Engineer: A phenylalanine stands out on the helical surface of our target, the ankyrin repeat-containing protein BDA1-like from Pentapetalae.

The target sequence is: MANFMLSEAARNGNLDVLENLLRENPSVLADFRLTSLAESLLHVATKSGQLSFVHKLMKIDPGIAAELNKDGFRALDIAVIMDNLEMVKEILSFDQGLCMLKGKDQRTALHYAAIKGRTEIIDELLQSCPDSIQEVTVHGETALHLAVKSYQFDAFSVLVKWLERLSKVLIVNMGDRAGTLCCTLLFQRNNMQ

The starting two-helix minibinder is: SSSSSSSISKFLKKILKYLDFKEEEASKEFYKFGKKKNKKKGLKKYKKFMKAVKRLKKILKKL

Backbone model:
């Protein structure tokens, strides 16, 4: 009964139901996490576009944002696929590191934004986490490859502008402290030169 | 600095090589838009893509 009520509250954005259930049982969200087989409440609220419900969940338990659903998507990935910029901003405001996490096929949120041509979301993701531009999928493809492969030419142009901007900082800052940071963000890979 | 520059060059060359193949496919998309009465929009997309490819080549020259 509580699991159904939580799922419906997330779907409808009903914060009153969530607050009442938390008041009755402070462990109700943890219990849902242990017993739900389908998706987290964050996935449900994100799919339903319930920004206030997402905010509340992230405030209570930010760790829920790292969970993958059965299809290999995080809530952030779903927000990107749905072209919901405000939801992307909301989720990232709690944890910018989410944009570096890999899901199904080693895809990050930026890979999905490139595939779907989400130009404003590409800006938001790269503003939060520039290093994600260099991340590759299981097939060795970056967001730039995927944008071209998916015929998302506006997304490709936005990605190139970001790459140019980051490379200019690298060239300008060669031989000083700021250049080290930009090199780390733009072209260095973990365990590689 | 030569080791870092070499890695970045290799990365950009791989992207540019892939994009040379996709230039041909992008041109085919342009012809599709021409047949769909939205010829001006298709041409604009193609020119934007080619401008972006030119920017990548310029970055490579500086490295």
């Amino acid at each position: 009964m509580a699991n159904f009520m939580l799922s419906e509250a997330a779907r409808n954005g009903n914060l009153d139901v969530l607050e009442n259930l938390l008041r009755e049982n402070p462990s109700v969200l943890a219990d849902f996490r242990l017993t739900s087989l389908a998706e987290s409440l964050l996935h449900v609220a994100t799919k339903s576009g319930q920004l206030s419900f997402v905010h509340k969940l992230m405030k209570i338990d930010p760790g829920i944002a790292a969970e993958l659903n059965k299809d290999g998507f995080r809530a952030l990935d779903i927000a990107v696929i749905m072209d919901n910029l405000e939801m992307v901003k909301e989720i990232l405001s709690f944890d910018q590191g989410l944009c570096m996490l890999k899901g199904k096929d080693q895809r990050t949120a930026l890979h999905y934004a490139a595939i779907k041509g989400r130009t404003e979301i590409i800006d938001e993701l790269l503003q939060s986490c520039p290093d994600s531009i260099q991340e590759v999928t299981v097939h060795g493809e970056t967001a730039l490859h995927l944008a071209v492969k998916s015929y998302q030419f506006d997304a490709f142009s936005v990605l190139v502008k970001w790459l140019e901007r980051l490379s200019k900082v690298l060239i300008v800052n060669m031989g000083d402290r700021a250049g080290t940071l930009c090199c780390t963000l733009l072209f260095q890979r973990n365990n590689m030169q | 600095s030569s080791s870092s520059s070499s890695s970045i060059s290799k990365f950009l060359k791989k992207i540019l090589k892939y994009l040379d193949f996709k230039e041909e496919e992008a041109s085919k998309e342009f012809y599709k838009f021409g047949k769909k009465k939205n010829k001006k929009k298709g041409l604009k997309k193609y020119k934007k893509f080619m401008k972006a490819v030119k920017r990548l080549k310029k970055i490579l020259k500086k490295l």

Analyst: Every structure and outcome here is computed by a prediction model, and no binding has been measured. The binder has 63 residues, so any higher residue number belongs to the target.

Engineer: What does S7H/Y18T/L56I/I59Y do, with two mutations in each helix?

Analyst: The starting binder has no reliable placement on the target, so the old residues have no assignable contacts. The mutant is predicted to bind more weakly. Its placement is also uncertain, leaving the loss unexplained.

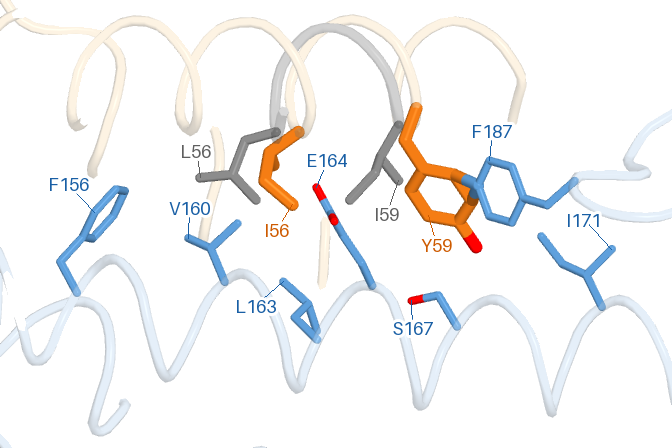
I59Y and L56I are shown with old side chains gray, new ones orange, and target residues, including Phe156, Val160 and Glu164, blue. Throughout, dashed lines are the polar contacts of just the one model drawn; the discussion ignores those that don't recur across predictions.

Engineer: And I15A/Y18I, shrinking two side chains in the first helix?

Analyst: Neither Ile15 nor Tyr18 has a dependable partner. Predicted binding is about the same, and the binder remains unsettled.

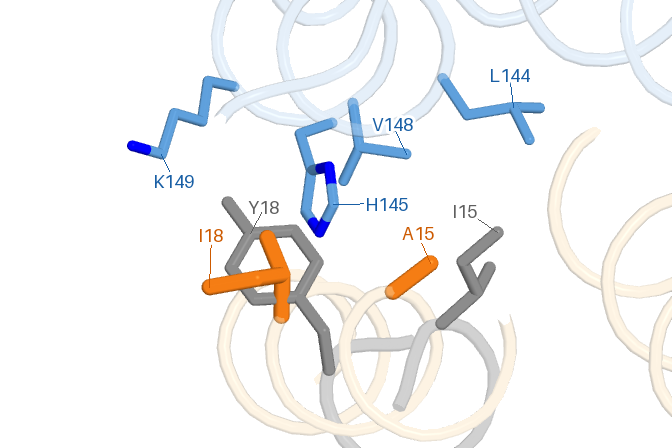
Y18I and I15A appear with target Leu144, His145, Val148 and Lys149.

Engineer: I8R/A52F adds a charge to the first helix and a ring to the second. What follows?

Analyst: Contacts for Ile8 and Ala52 are undefined. This mutant is expected to bind more weakly, with no trustworthy geometry to say why.

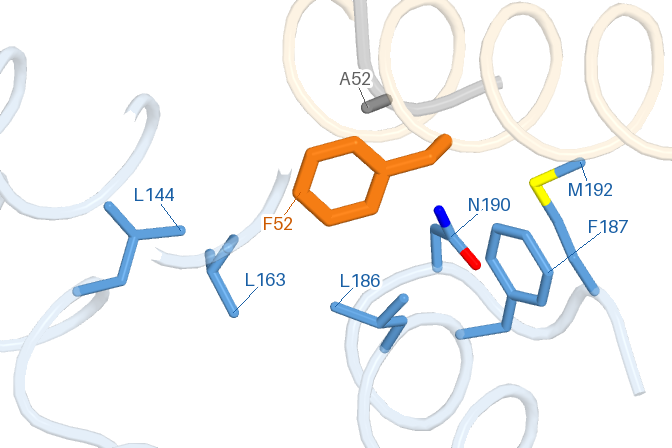
A52F is shown near target Leu144, Leu163 and Phe187, with the old binder overlaid on the new pose.

Engineer: How about I8A/Y18M/L19M/K22M, all along the first helix?

Analyst: None of the old side chains can be placed against the target. Predicted binding hardly moves, and the flexible methionines find no definite site.

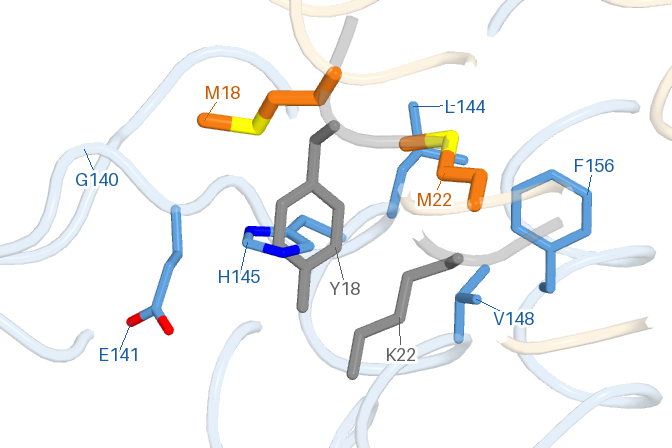
K22M and Y18M appear near target His145, Val148 and Phe156, with the old binder superimposed on the new pose.

Engineer: What about S3T/I8G/F11L/L12I, in the N-terminal loop and first helix?

Analyst: The original partners are again unknown, and the mutant is predicted to bind more weakly. Glycine may destabilize the helix, but its effect isn't isolated.

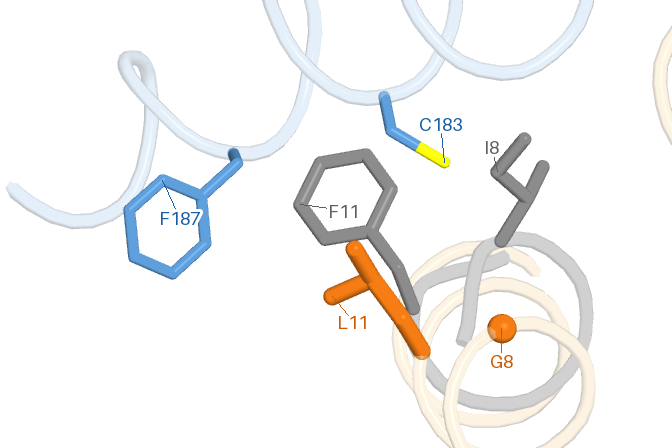
F11L and I8G are drawn with target Cys183 and Phe187, the old binder laid over the new pose.

Engineer: K22I/A52K takes a lysine from the first helix and puts one in the second. Does that matter?

Analyst: Lys22 and Ala52 have no established contacts. The model has this mutant binding more weakly, without a clear interface to explain it.

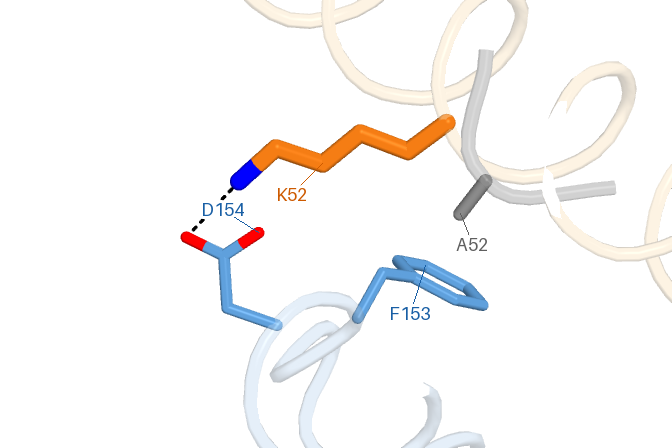
A52K appears beside target Phe153 and Asp154, with the old binder overlaid on the new pose.

Engineer: And F11M/K22R/K48R/A52K, across both helices?

Analyst: What the old residues touch is uncertain. This too is predicted to bind more weakly, and it remains unplaced. Both mutants containing A52K lose ground, though neither tests it alone.

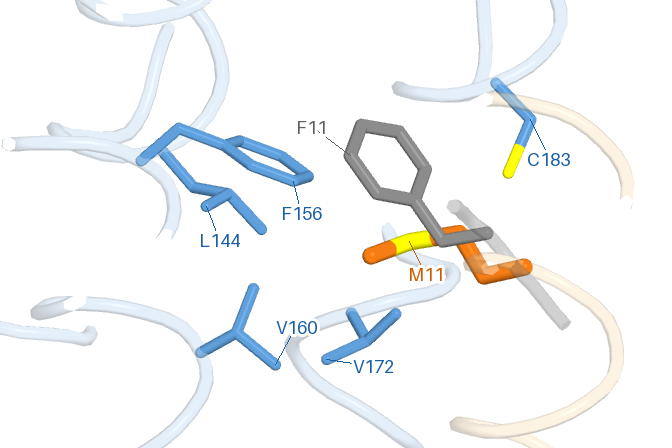
F11M is shown near target Leu144, Phe156 and Val160, with the old binder superimposed on the new pose.

Engineer: What comes of K13R/R55L, one mutation per helix?

Analyst: Lys13 and Arg55 lack reliable partners. Computed binding stays level, and there is still no credible docking.

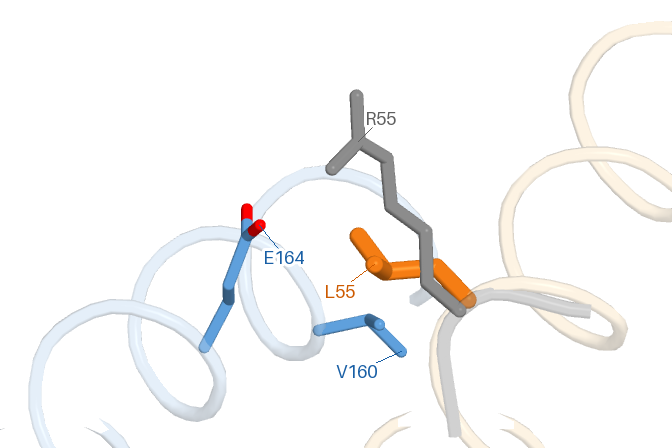
R55L is drawn with target Val160 and Glu164.

Engineer: Y18K/L19K puts two charges in the first helix. How does it fare?

Analyst: Tyr18 and Leu19 have no assignable contacts, and predicted binding is essentially unchanged. With neither version placed, that says little about these positions. The starting design remains the running best.

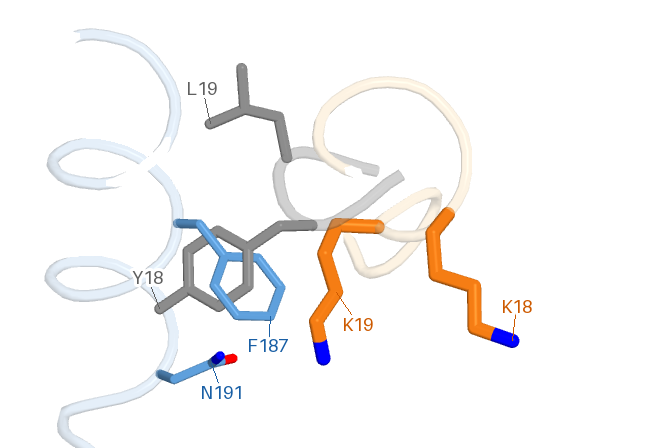
Y18K and L19K appear with target Phe187 and Asn191, the old binder laid over the new pose.

Engineer: What about S3L/S5I, in the loop and the beginning of the first helix?

Analyst: Neither serine has a defined partner. The mutant is predicted to bind more tightly and becomes the running best. The binder now has a credible position: Leu3 nestles against target Pro130, Asp131, Ile133, Gln134 and Leu166, with a backbone hydrogen bond to Asp131, while Ile5 meets Leu170, Ile171 and Met174. Together they probably anchor this end by covering nonpolar surface that serine cannot.

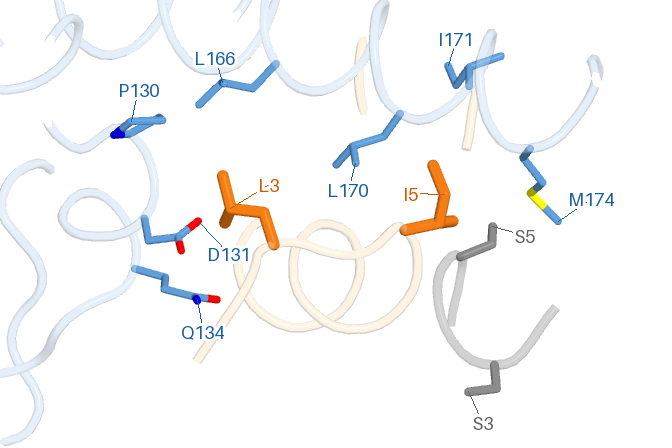
S3L and S5I are shown with target Pro130, Leu166, Leu170 and Ile171, the old binder overlaid on the new pose.

Engineer: And F11L alone, in the first helix?

Analyst: Phe11 rests against target Gln134, Thr142, Leu144 and Leu163. With leucine, the design is predicted to bind more tightly, so the mutation is kept. Leu11 retains Gln134 and Leu163, while binder Ile8 gains contact with Ser167 and Lys14 with His145. A smaller hydrophobic side chain may let the helix seat better.

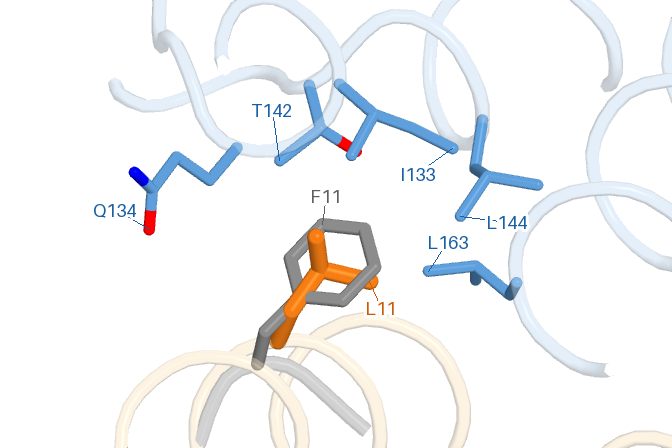
F11L appears among target Gln134, Thr142, Leu144 and Leu163.

Engineer: What does S2P/E29Y do?

Analyst: Ser2, in the loop, grazes target Asp131 and Gln134. Glu29, in the first helix, lies against Tyr151 and hydrogen-bonds to it. The pair is expected to bind more tightly and carries forward. Pro2 stays peripheral, whereas Tyr29 gives up the hydrogen bond and contacts both Tyr151 and Phe153. Binder Leu19 also reaches Phe156. Aromatic packing is a plausible reason, although proline could contribute.

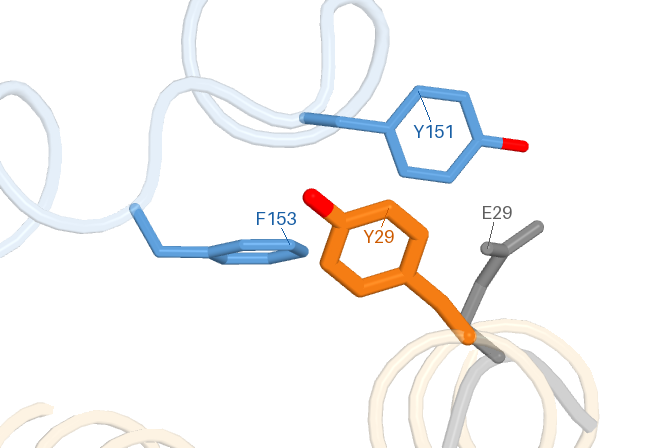
E29Y is drawn beside target Tyr151 and Phe153.

Engineer: How about K14S/K22F/A26V/A52S?

Analyst: In the first helix, Lys14 touches target His145 and hydrogen-bonds to the Gly140 backbone, while Lys22 and Ala26 make no lasting contact. In the second, Ala52 sits on Phe156 and Val160. This mutant is predicted to bind more tightly, making it the running best.

Ser14 hydrogen-bonds to His145, Phe22 lies across Val148, Lys149 and Tyr151, and Val26 meets Phe153. Ser52 keeps alanine's partners. Elsewhere, binder Ile15 gains Phe156 and Glu25 loses its hydrogen bond to Tyr151. The broader nonpolar face may outweigh that loss, but no single mutation can take the credit.

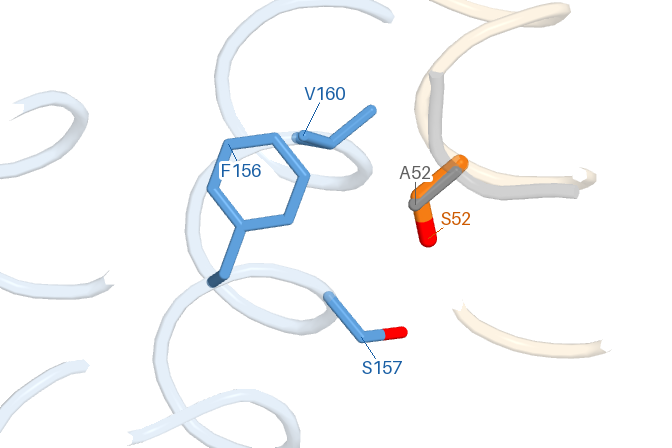
A52S is shown with target Phe156, Ser157 and Val160.

Engineer: And S4T/I15V?

Analyst: Ser4 brushes target Leu170 from the loop, and Ile15 presses on Leu144, His145 and Phe156. Predicted binding is about equal, so the running best stands. Thr4 remains marginal, Val15 loses Phe156, and binder Ile5 picks up Met174 again. The interface seems to tolerate this small trim.

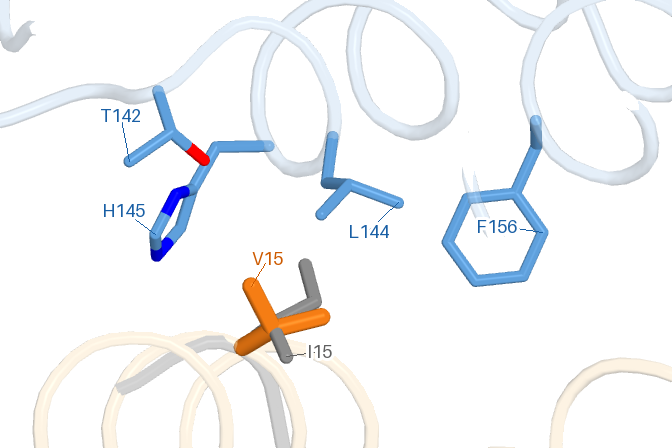
I15V appears with target Thr142, Leu144, His145 and Phe156.

Engineer: What happens with S9K/K32R in the first helix?

Analyst: Neither Ser9 nor Lys32 consistently touches the target. Modelled binding is much the same, and the pair is dropped. The replacements find no partners either, probably because they face solvent.

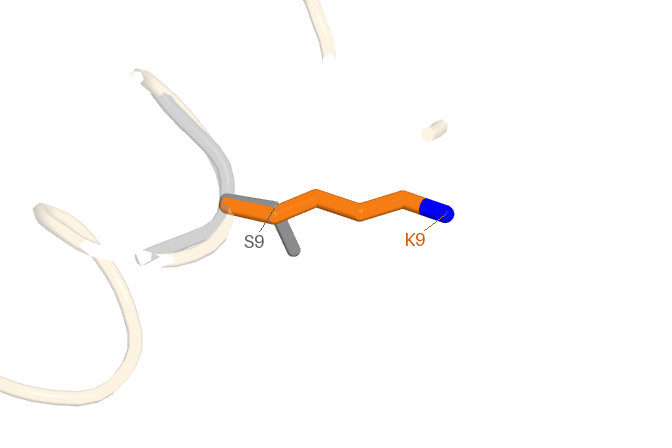
S9K is shown with no target residue near enough to draw.

Engineer: And K10S/K32R, in the same helix?

Analyst: Lys10, like Lys32, has no persistent target contact. The prediction shows no real change, so neither mutation is retained. Ser10 and Arg32 also stay unengaged, which likely explains it.

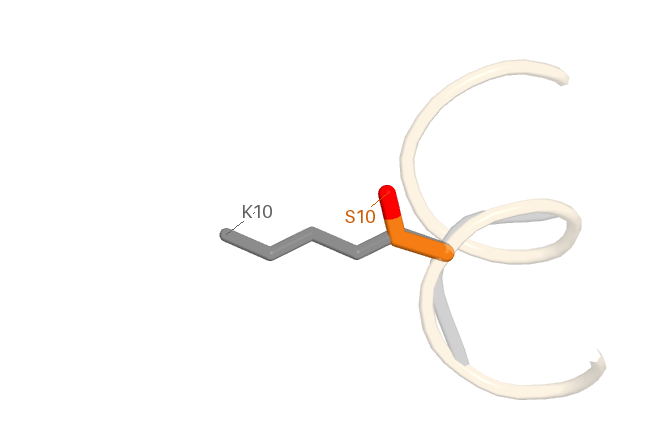
K10S appears without any target residue in drawing range.

Engineer: What about K62A, in the second helix?

Analyst: Lys62 only skims target Ile171. Predicted binding holds steady, and the lysine stays. Ala62 makes the same glancing contact, suggesting that the long side chain adds little.

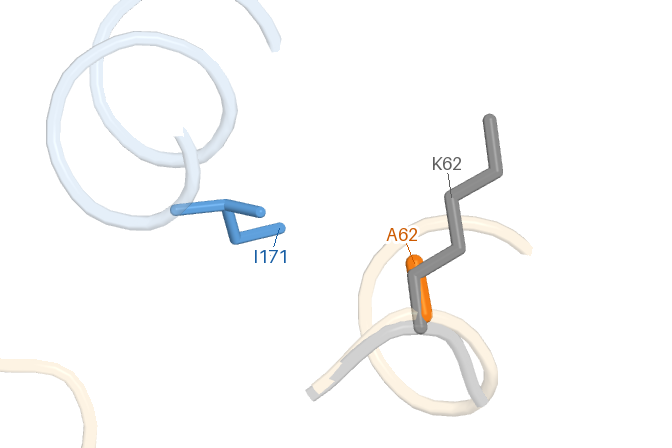
K62A is drawn beside target Ile171.

Engineer: Which design is best overall?

Analyst: The one carrying S2P/S3L/S5I/F11L/K14S/K22F/A26V/E29Y/A52S. It is predicted to bind far more tightly than the start, with a confidently modelled interface.

Its sequence is: SPLSISSISKLLKSILKYLDFFEEEVSKYFYKFGKKKNKKKGLKKYKKFMKSVKRLKKILKKL

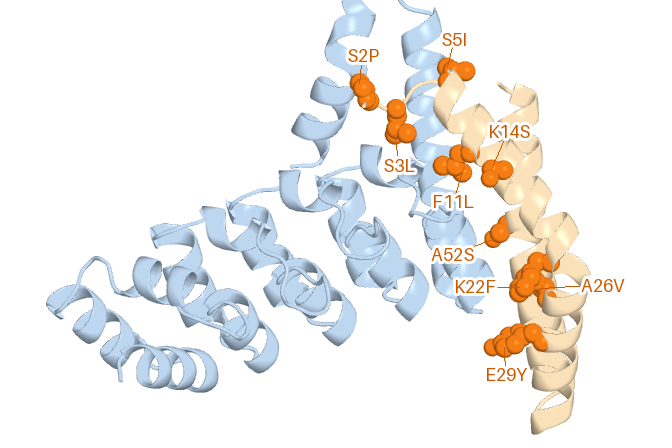
The final complex shows the target in pale blue and the binder in pale orange, with side chains that differ from the start as orange spheres.

Engineer: So what does this target want from a binder?

Analyst: The predictions favor a long hydrophobic face, anchored by aliphatic Leu3 and Ile5 near target Leu166, Leu170 and Ile171. Binder Ile8, Leu11 and Leu12 gather around Leu163, with leucine preferred over phenylalanine at position 11. Target Phe156 is surrounded by binder Ile15, Leu19, Phe49, Leu56 and the small Ser52. Phe22, Val26 and Tyr29 supply aromatic and nonpolar cover for target Tyr151 and Phe153.

Polar contacts complete the modelled interface: binder Ser7 and Ser14 hydrogen-bond to Gln134 and His145, while Lys48 and Arg55 form salt bridges with Asp154 and Glu164.

The substitutions at positions 9, 10, 32 and 62 offer no predicted gain. Phenylalanine or lysine at 52, and glycine or arginine at 8, may be best avoided, though that evidence comes only from combined mutations in binders with uncertain placement.